# Fitting a minibinder to the loops and strands of a BrnT family toxin

A loop proline, flanked by two aspartates, marked the binding site on this target, a BrnT family toxin from Bacillaceae. The site also included strands bearing basic and hydrophobic side chains, and a second, acidic loop. The starting binder had 81 residues and three helices. All structures and binding outcomes described here were computed, and none was measured.

Target sequence, possibly one domain of the protein: MFDWDRGNIEHIFQHDISPQEAEEAFYDPDRSIHHAHSGNRKIIGMTEDGRLLAIIYTKREKKIRPITGWDATETERKSYNRKRRQ

Starting binder: NEDLEEDRKLFGGDQPEVRRQVLELRLPRSQSKLRELEAAIARGESSRESRRRQSRLYRAIRRLKAALAAAAGGAAAAQQQ

Backbone model:
């Protein structure tokens, strides 16, 4: 399912996100999926700790390859909360 | 967006029953994390960061409970439609 190697594991940790937290965000059934720049994609999803994360990913050999991420901005959080309250 | 639709299928959770199952797994995990954090705070292991985490967990648990209640009510409403 996920394409983890040393490079993207180290990179995601630099942003204070563990591979497990990134995977939790993908498995949030209320996540949203968006196109991002350069042909990448972005999810907004919540971890089990209640962190709302933005994760940039690509698909590589039919696997999900997380690249980077951050705690959702206020705009992204408002968008996530508004979608769920409908 | 057919390409985004394939990603949604890969991650799962779009089907109401699958979504409910995922939420049912997450709730006790979040509750366990909150209990552990509150035990640490009670032992004097409190900080601004741990209090922020506590608030996040509390809100996440409320969200999970509300989502599970809505999922059960939505299934009943669908049957009545």
């Amino acid at each position: 399912m996920f394409d983890w190697d040393r490079g993207n594991i180290e990179h995601i940790f630099q942003h204070d996100i563990s591979p497990q937290e990134a995977e939790e965000a993908f498995y949030d059934p209320d996540r949203s999926i968006h196109h991002a720049h350069s042909g990448n994609r972005k999810i907004i999803g919540m971890t089990e700790d209640g962190r709302l994360l933005a994760i940039i990913y690509t698909k590589r050999e039919k696997k999900i390859r997380p690249i980077t991420g951050w705690d959702a901005t206020e705009t992204e959080r408002k968008s996530y909360n508004r979608k769920r309250r409908q | 967006n057919e390409d985004l639709e394939e990603d949604r299928k890969l991650f799962g959770g779009d089907q109401p029953e699958v979504r409910r199952q995922v939420l049912e797994l997450r709730l006790p995990r979040s509750q366990s994390k909150l209990r552990e954090l509150e035990a640490a705070i009670a032992r004097g292991e409190s900080s601004r960061e741990s209090r922020r985490r506590q608030s996040r967990l509390y809100r996440a648990i409320r969200r999970l409970k509300a989502a599970l209640a809505a999922a059960a009510g939505g299934a009943a409403a669908a049957q009545q439609q």

Each trial altered the current lead, the best design so far, which was initially the starting binder. Substitutions always refer to binder residues.

## The proline loop and its surroundings

Trial 1 made p.Leu23Asn in the binder's second helix, where leucine rested against target Pro29. The substitution was predicted to weaken binding greatly, and no reliable binding arrangement emerged. A polar amide was probably a poor partner for the nonpolar proline ring.

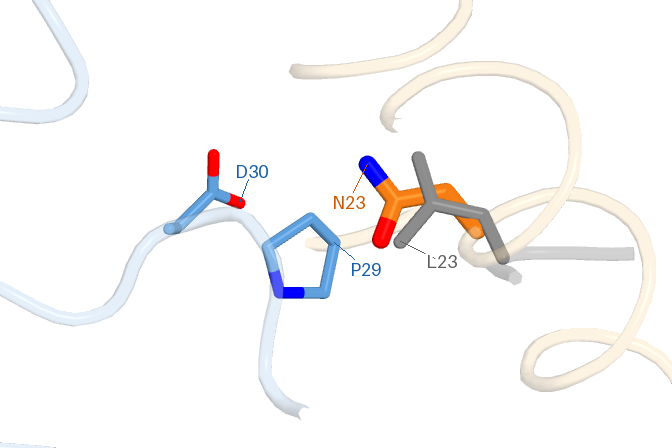
The site of p.Leu23Asn near target Pro29 and Asp30, with the old side chain gray, the new one orange and target residues blue. Dashes in these pictures mark polar contacts in a single prediction; the text counts only contacts that most of the models share.

Trial 2 reversed two charges with p.Glu6Arg + p.Arg26Glu. Binder Glu6 had formed a salt bridge with target Lys59, while binder Arg26 lay against target Asp28 and hydrogen-bonded to the target backbone at Glu24 and Met46. The modelled interface deteriorated severely, leaving the binder's position uncertain. Glutamate cannot replace arginine as a donor to backbone carbonyls, and either reversal may have caused repulsion.

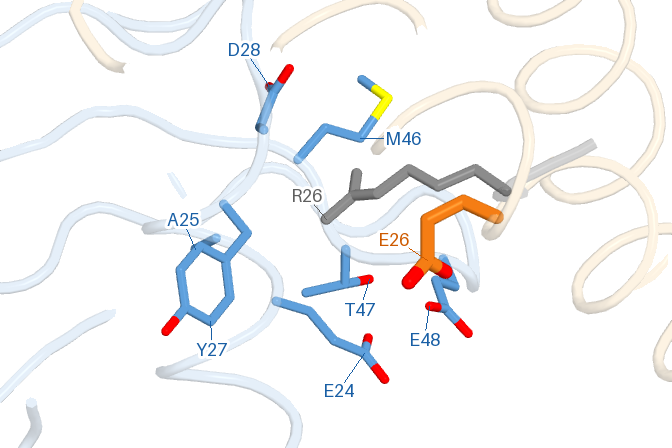
The p.Arg26Glu substitution laid onto the earlier pose, near target Glu24, Asp28 and Met46.

In trial 3, p.Arg29Asn replaced a second-helix arginine that leaned on target Glu48 and paired with its charge. Predicted binding was essentially unchanged, and the current lead stayed. Asparagine still touched that glutamate and hydrogen-bonded to it, which apparently compensated for the salt bridge.

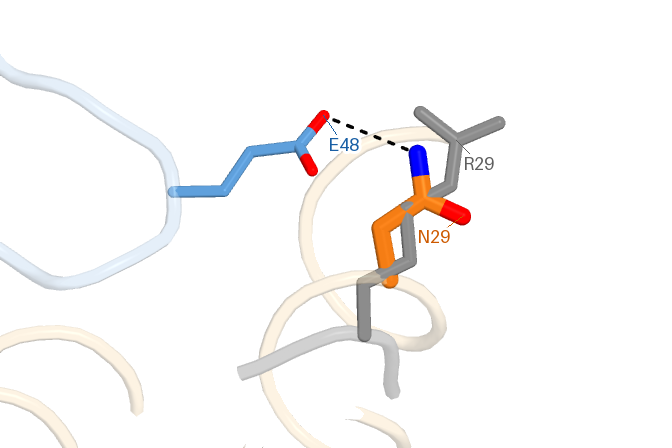
The p.Arg29Asn substitution beside target Glu48.

Trial 4 combined p.Leu10Phe + p.Leu23Tyr. The first leucine, in the loop after the binder's first helix, touched target Met1 and Ile64, and the second touched target Pro29. The modelled interface held about level, and the pair was not kept. Both rings retained the old partners, with phenylalanine also reaching target Lys62 and tyrosine hydrogen-bonding to target Asp30. Both positions seemed to have room for an aromatic side chain.

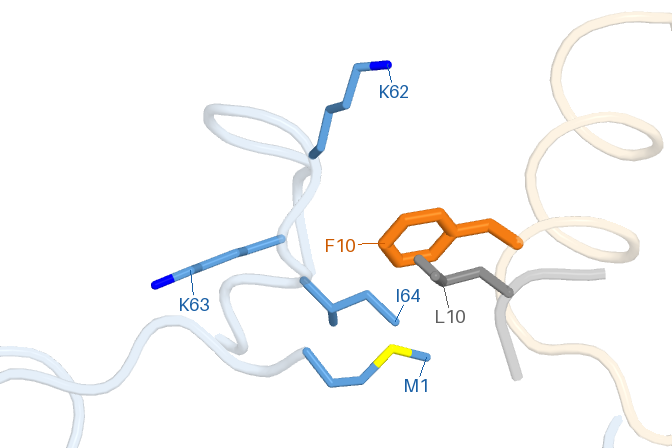
The p.Leu10Phe substitution among target Met1, Lys62 and Ile64.

Trial 5 introduced p.Asn1Asp + p.Arg19Glu. The binder's terminal Asn1 only grazed target His35, whereas its second-helix Arg19 lay on target Pro29 and formed a salt bridge with target Asp30. Binding was predicted to weaken. The new aspartate hydrogen-bonded to the histidine, but the glutamate lost the salt bridge and scarcely reached the proline. Placing an acid near the loop's aspartates may have outweighed the added contact.

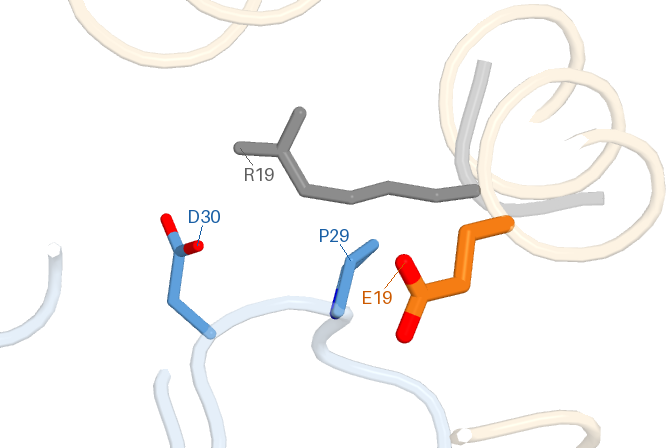
The p.Arg19Glu substitution with target Pro29 and Asp30.

In trial 6, p.Arg19Ala + p.Arg26Lys changed the arginine paired with target Asp30 and the one bonded to the target backbone. The modelled interface deteriorated. Alanine made little contact, while lysine lost the backbone bonds, settled against target Tyr27 and Pro29, and paired with target Glu48. Positive charge alone thus did not reproduce the contacts of binder Arg26, although either substitution could have caused the decline.

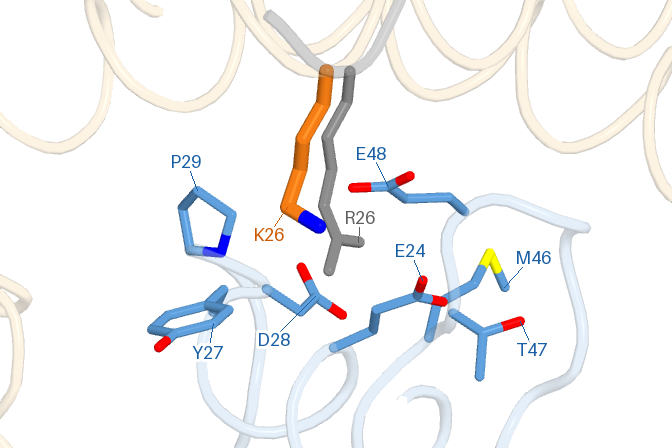
The p.Arg26Lys substitution amid target Glu24, Tyr27, Pro29, Met46 and Glu48.

## The strand surface and the acidic loop

Trial 7 made p.Asp3Ser + p.Leu4Phe + p.Glu6Gly + p.Arg26His. In the binder's first helix, Asp3 and Glu6 had paired with target Arg41 and Lys59 respectively, and Leu4 had nestled against target Ile33, His35 and Arg41. Binder Arg26 had held the target backbone. The combination was predicted to weaken binding sharply, and the binder could not be placed reliably. Lost salt bridges, a helix-loosening glycine and histidine's shorter reach were all plausible causes.

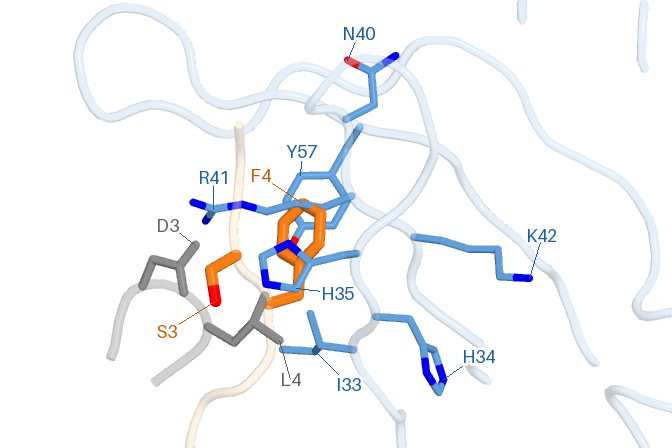
The p.Asp3Ser + p.Leu4Phe substitutions laid onto the earlier pose, near target Ile33, His35 and Arg41.

Trial 8 tested p.Arg56Lys in the third helix, where arginine lay along target Gly50 and Arg51. The modelled interface deteriorated despite the conserved charge. Lysine only brushed target Asp49 and Gly50, suggesting that arginine's length and flat guanidinium group mattered for packing.

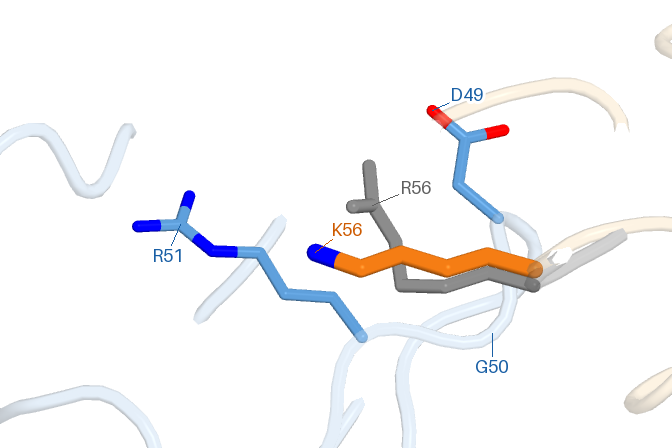
The p.Arg56Lys substitution next to target Asp49, Gly50 and Arg51.

Trial 9 brought together p.Leu4Tyr + p.Arg8Glu + p.Phe11Gln + p.Arg53Phe. Binder Leu4 and Arg8 both touched target Ile33, and binder Arg53 formed a salt bridge with target Asp49. From the binder's loop, Phe11 reached a largely hydrophobic patch including target Phe26, Ile43, Tyr57 and Ile64. Much weaker binding was predicted, with no dependable structure for the complex. Removing the ring from that patch was a likely cost, though it could not be separated from the other changes.

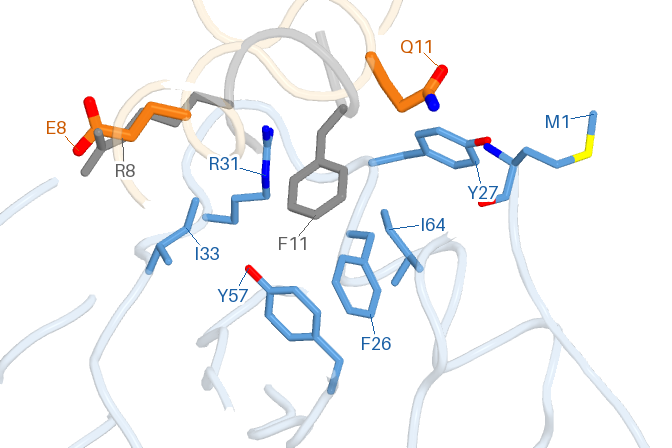
The p.Arg8Glu + p.Phe11Gln substitutions with target Phe26, Arg31, Ile33, Tyr57 and Ile64.

In trial 10, p.Leu4Ser alone replaced the leucine covering target Ile33, His35 and Arg41. This was predicted to weaken binding. Serine kept only a glancing contact with the arginine, and binder Phe11 lost touch with target Ile33 and Tyr57. Leucine's nonpolar bulk probably helped seat the first helix on the strands.

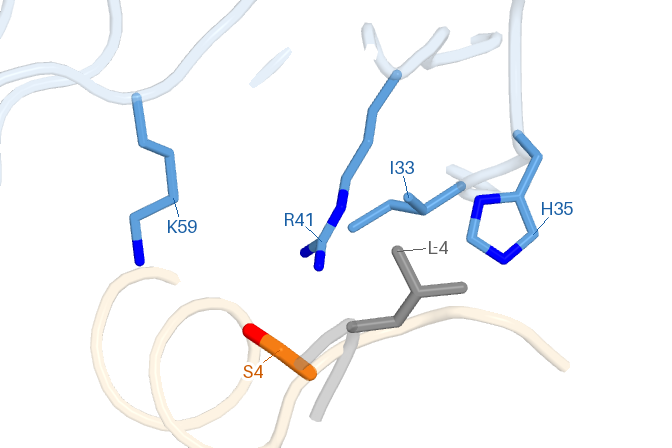
The p.Leu4Ser substitution facing target Ile33, His35 and Arg41.

Trial 11 paired p.Arg19Phe + p.Arg26His, exchanging the arginines that engaged target Asp30 and the backbone of target Glu24 and Met46. The modelled interface deteriorated greatly, and no new contacts could be assigned with confidence. Neither ring offers arginine's long, charged reach, which may explain the result.

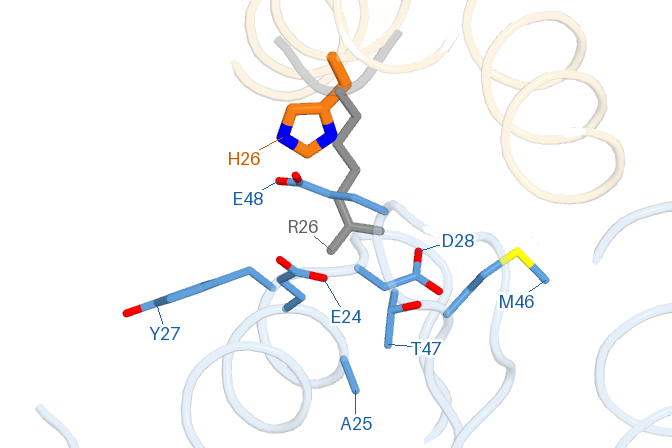
The p.Arg26His substitution laid onto the earlier pose, beside target Glu24, Asp28 and Met46.

Trial 12 placed p.Asp7Pro in the first helix. The aspartate had formed salt bridges with target Arg41 and Lys59 and a hydrogen bond with target Tyr57. Predicted binding weakened, so the starting binder remained the current lead. Proline merely skimmed target Arg31 and Lys59. The likely cost was the lost polar network, perhaps compounded by distortion of the helix.

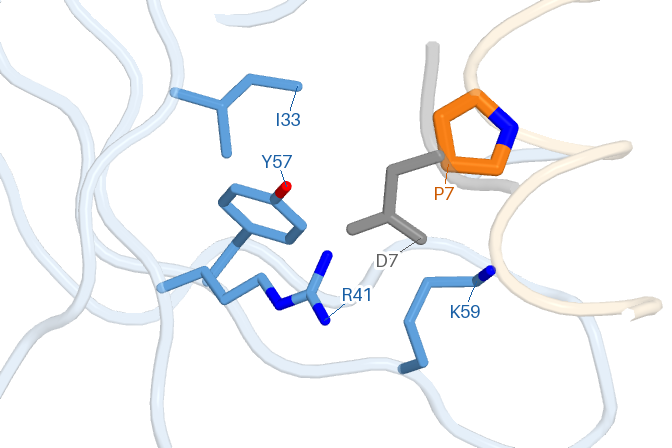
The p.Asp7Pro substitution opposite target Arg41, Tyr57 and Lys59.

Trial 13 made p.Lys33Arg + p.Arg63Phe. The second-helix lysine had paired with target Glu48 and Asp49, while the third-helix arginine touched target Met46 and hydrogen-bonded to target Asn81. The modelled interface improved, and this variant became the current lead. Binder Arg33 kept the lysine's salt bridges and added one to target Glu24, while binder Phe63 rested on target Arg84. A broad guanidinium group may have spanned the acidic cluster better, but neither substitution was tested alone.

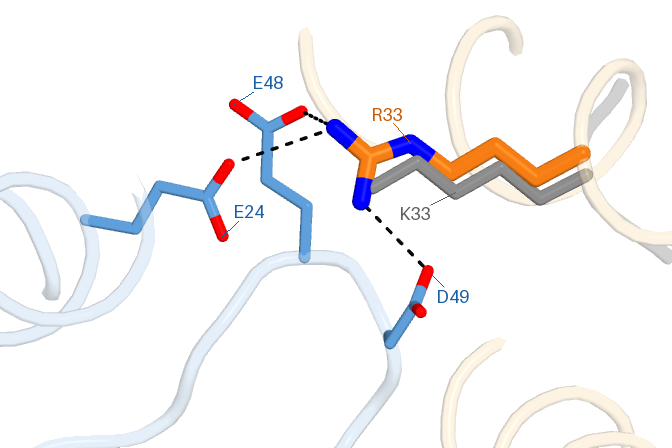
The p.Lys33Arg substitution among target Glu24, Glu48 and Asp49.

## The binder's connecting loop and the interface rim

In trial 14, p.Asp14Trp changed a loop aspartate that had no stable target contact in the current lead. Binding was predicted to weaken, and the substitution was dropped. Tryptophan found no lasting partner either, so the contacts did not explain the result.

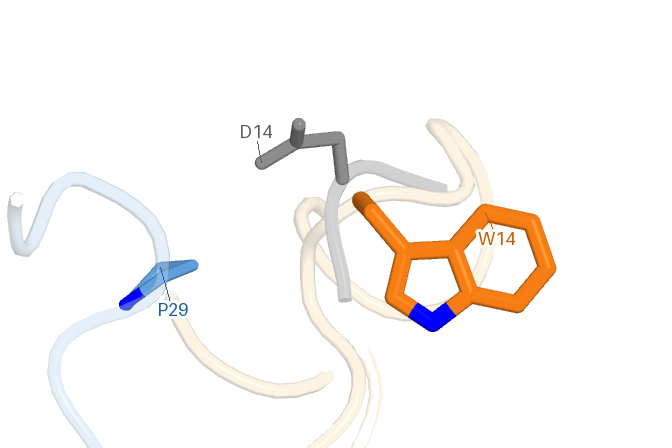
The p.Asp14Trp substitution shown with target Pro29.

Trial 15 altered the neighbouring position with p.Gly13Leu, where glycine had only grazed target Pro29 and Arg31. The substitution was predicted to strengthen binding and was carried forward. Leucine packed against both residues and target Tyr27, while binder Arg19 gained a hydrogen bond to the proline's backbone. The added nonpolar side chain probably filled space that glycine had left empty.

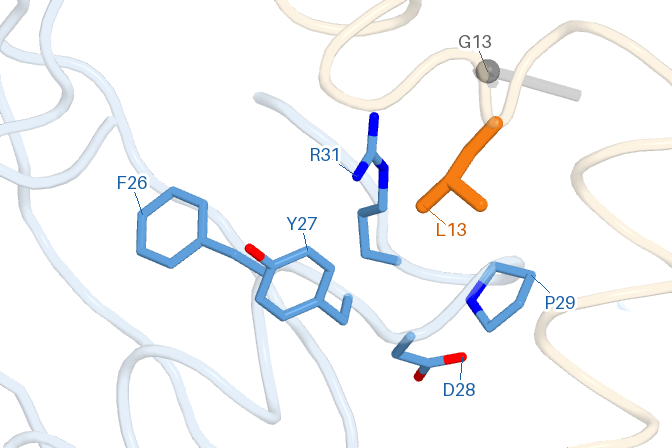
The p.Gly13Leu substitution alongside target Tyr27, Pro29 and Arg31.

Trial 16 combined p.Leu23Phe + p.Arg29Asn + p.Tyr58Arg + p.Phe63Arg. Binder Leu23 touched target Pro29, and binder Arg29 paired with target Glu48. In the binder's third helix, Tyr58 had no steady target partner, and Phe63 now lay against target Met46 and Arg84. The modelled interface improved, and all four substitutions entered the current lead.

Binder Phe23 covered target Pro29 and Asp30, binder Asn29 hydrogen-bonded to target Glu48, and binder Arg58 made no lasting contact. The binder's restored Arg63 found new partners, pairing with target Asp30 and leaning on target Tyr80. Fuller engagement of the proline loop may have helped, though no single substitution could be credited.

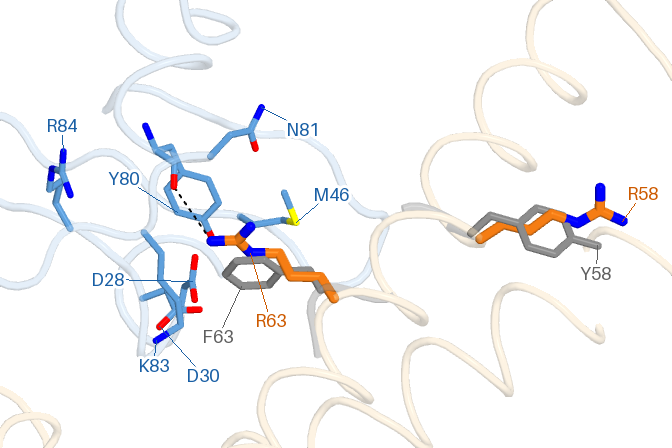
The p.Tyr58Arg + p.Phe63Arg substitutions with target Asp30, Met46, Tyr80 and Arg84.

Trial 17 tested p.Lys9Arg + p.Gln31Glu. The first-helix lysine just brushed target Arg31, and the second-helix glutamine had no stable target contact. Predicted binding stayed about the same, and the current lead was retained. Both replacements remained peripheral, which probably explained the small effect, although binder Arg63 lost its contacts with target Asp30 and Tyr80.

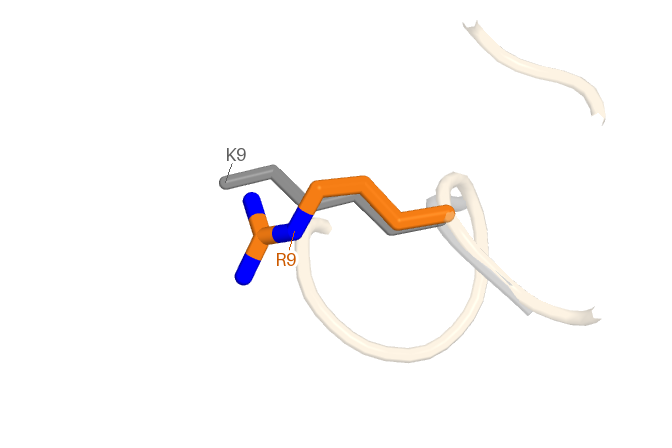
The p.Lys9Arg substitution, with no target residue close enough to be drawn.

## The interface as a whole

The best design came from trial 16 and was predicted to bind far more strongly than the starting binder, with a confidently modelled interface. Its net changes were p.Gly13Leu + p.Leu23Phe + p.Arg29Asn + p.Lys33Arg + p.Tyr58Arg.

Final binder: NEDLEEDRKLFGLDQPEVRRQVFELRLPNSQSRLRELEAAIARGESSRESRRRQSRLRRAIRRLKAALAAAAGGAAAAQQQ

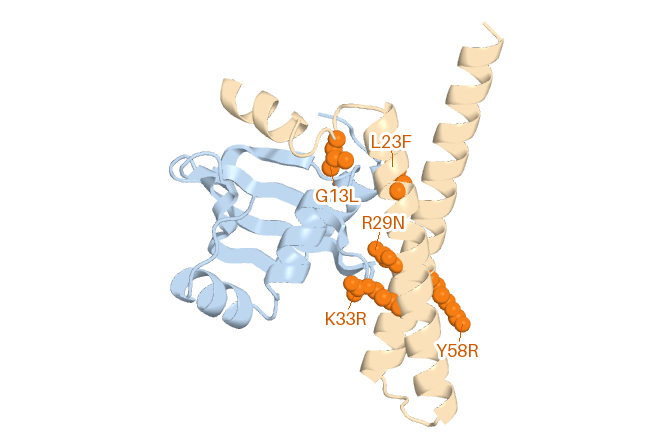
The final complex, with the target pale blue, the binder pale orange and side chains that differ from the start as orange spheres.

Against the target's strands, the predictions favored an aspartate at binder position 7, facing target Arg41 and Lys59, and a nonpolar leucine at position 4. Binder Phe11 occupied the adjoining hydrophobic patch, though it was never changed alone. Around target Pro29, the favored side chains were hydrophobic: leucine at binder position 13, and leucine or an aromatic ring at 23.

Near the target's acidic residues, the predictions favored arginine at binder positions 19, 26, 33, 53 and 56. Only position 56 was tested in isolation, but every variant lacking binder Arg26 fared worse. Binder position 29 accepted either arginine or asparagine. The modelled results argued against small polar residues at binder positions 4 and 23, proline at 7, tryptophan at 14, acids at 19 and 26, and assuming that lysine could stand in for arginine.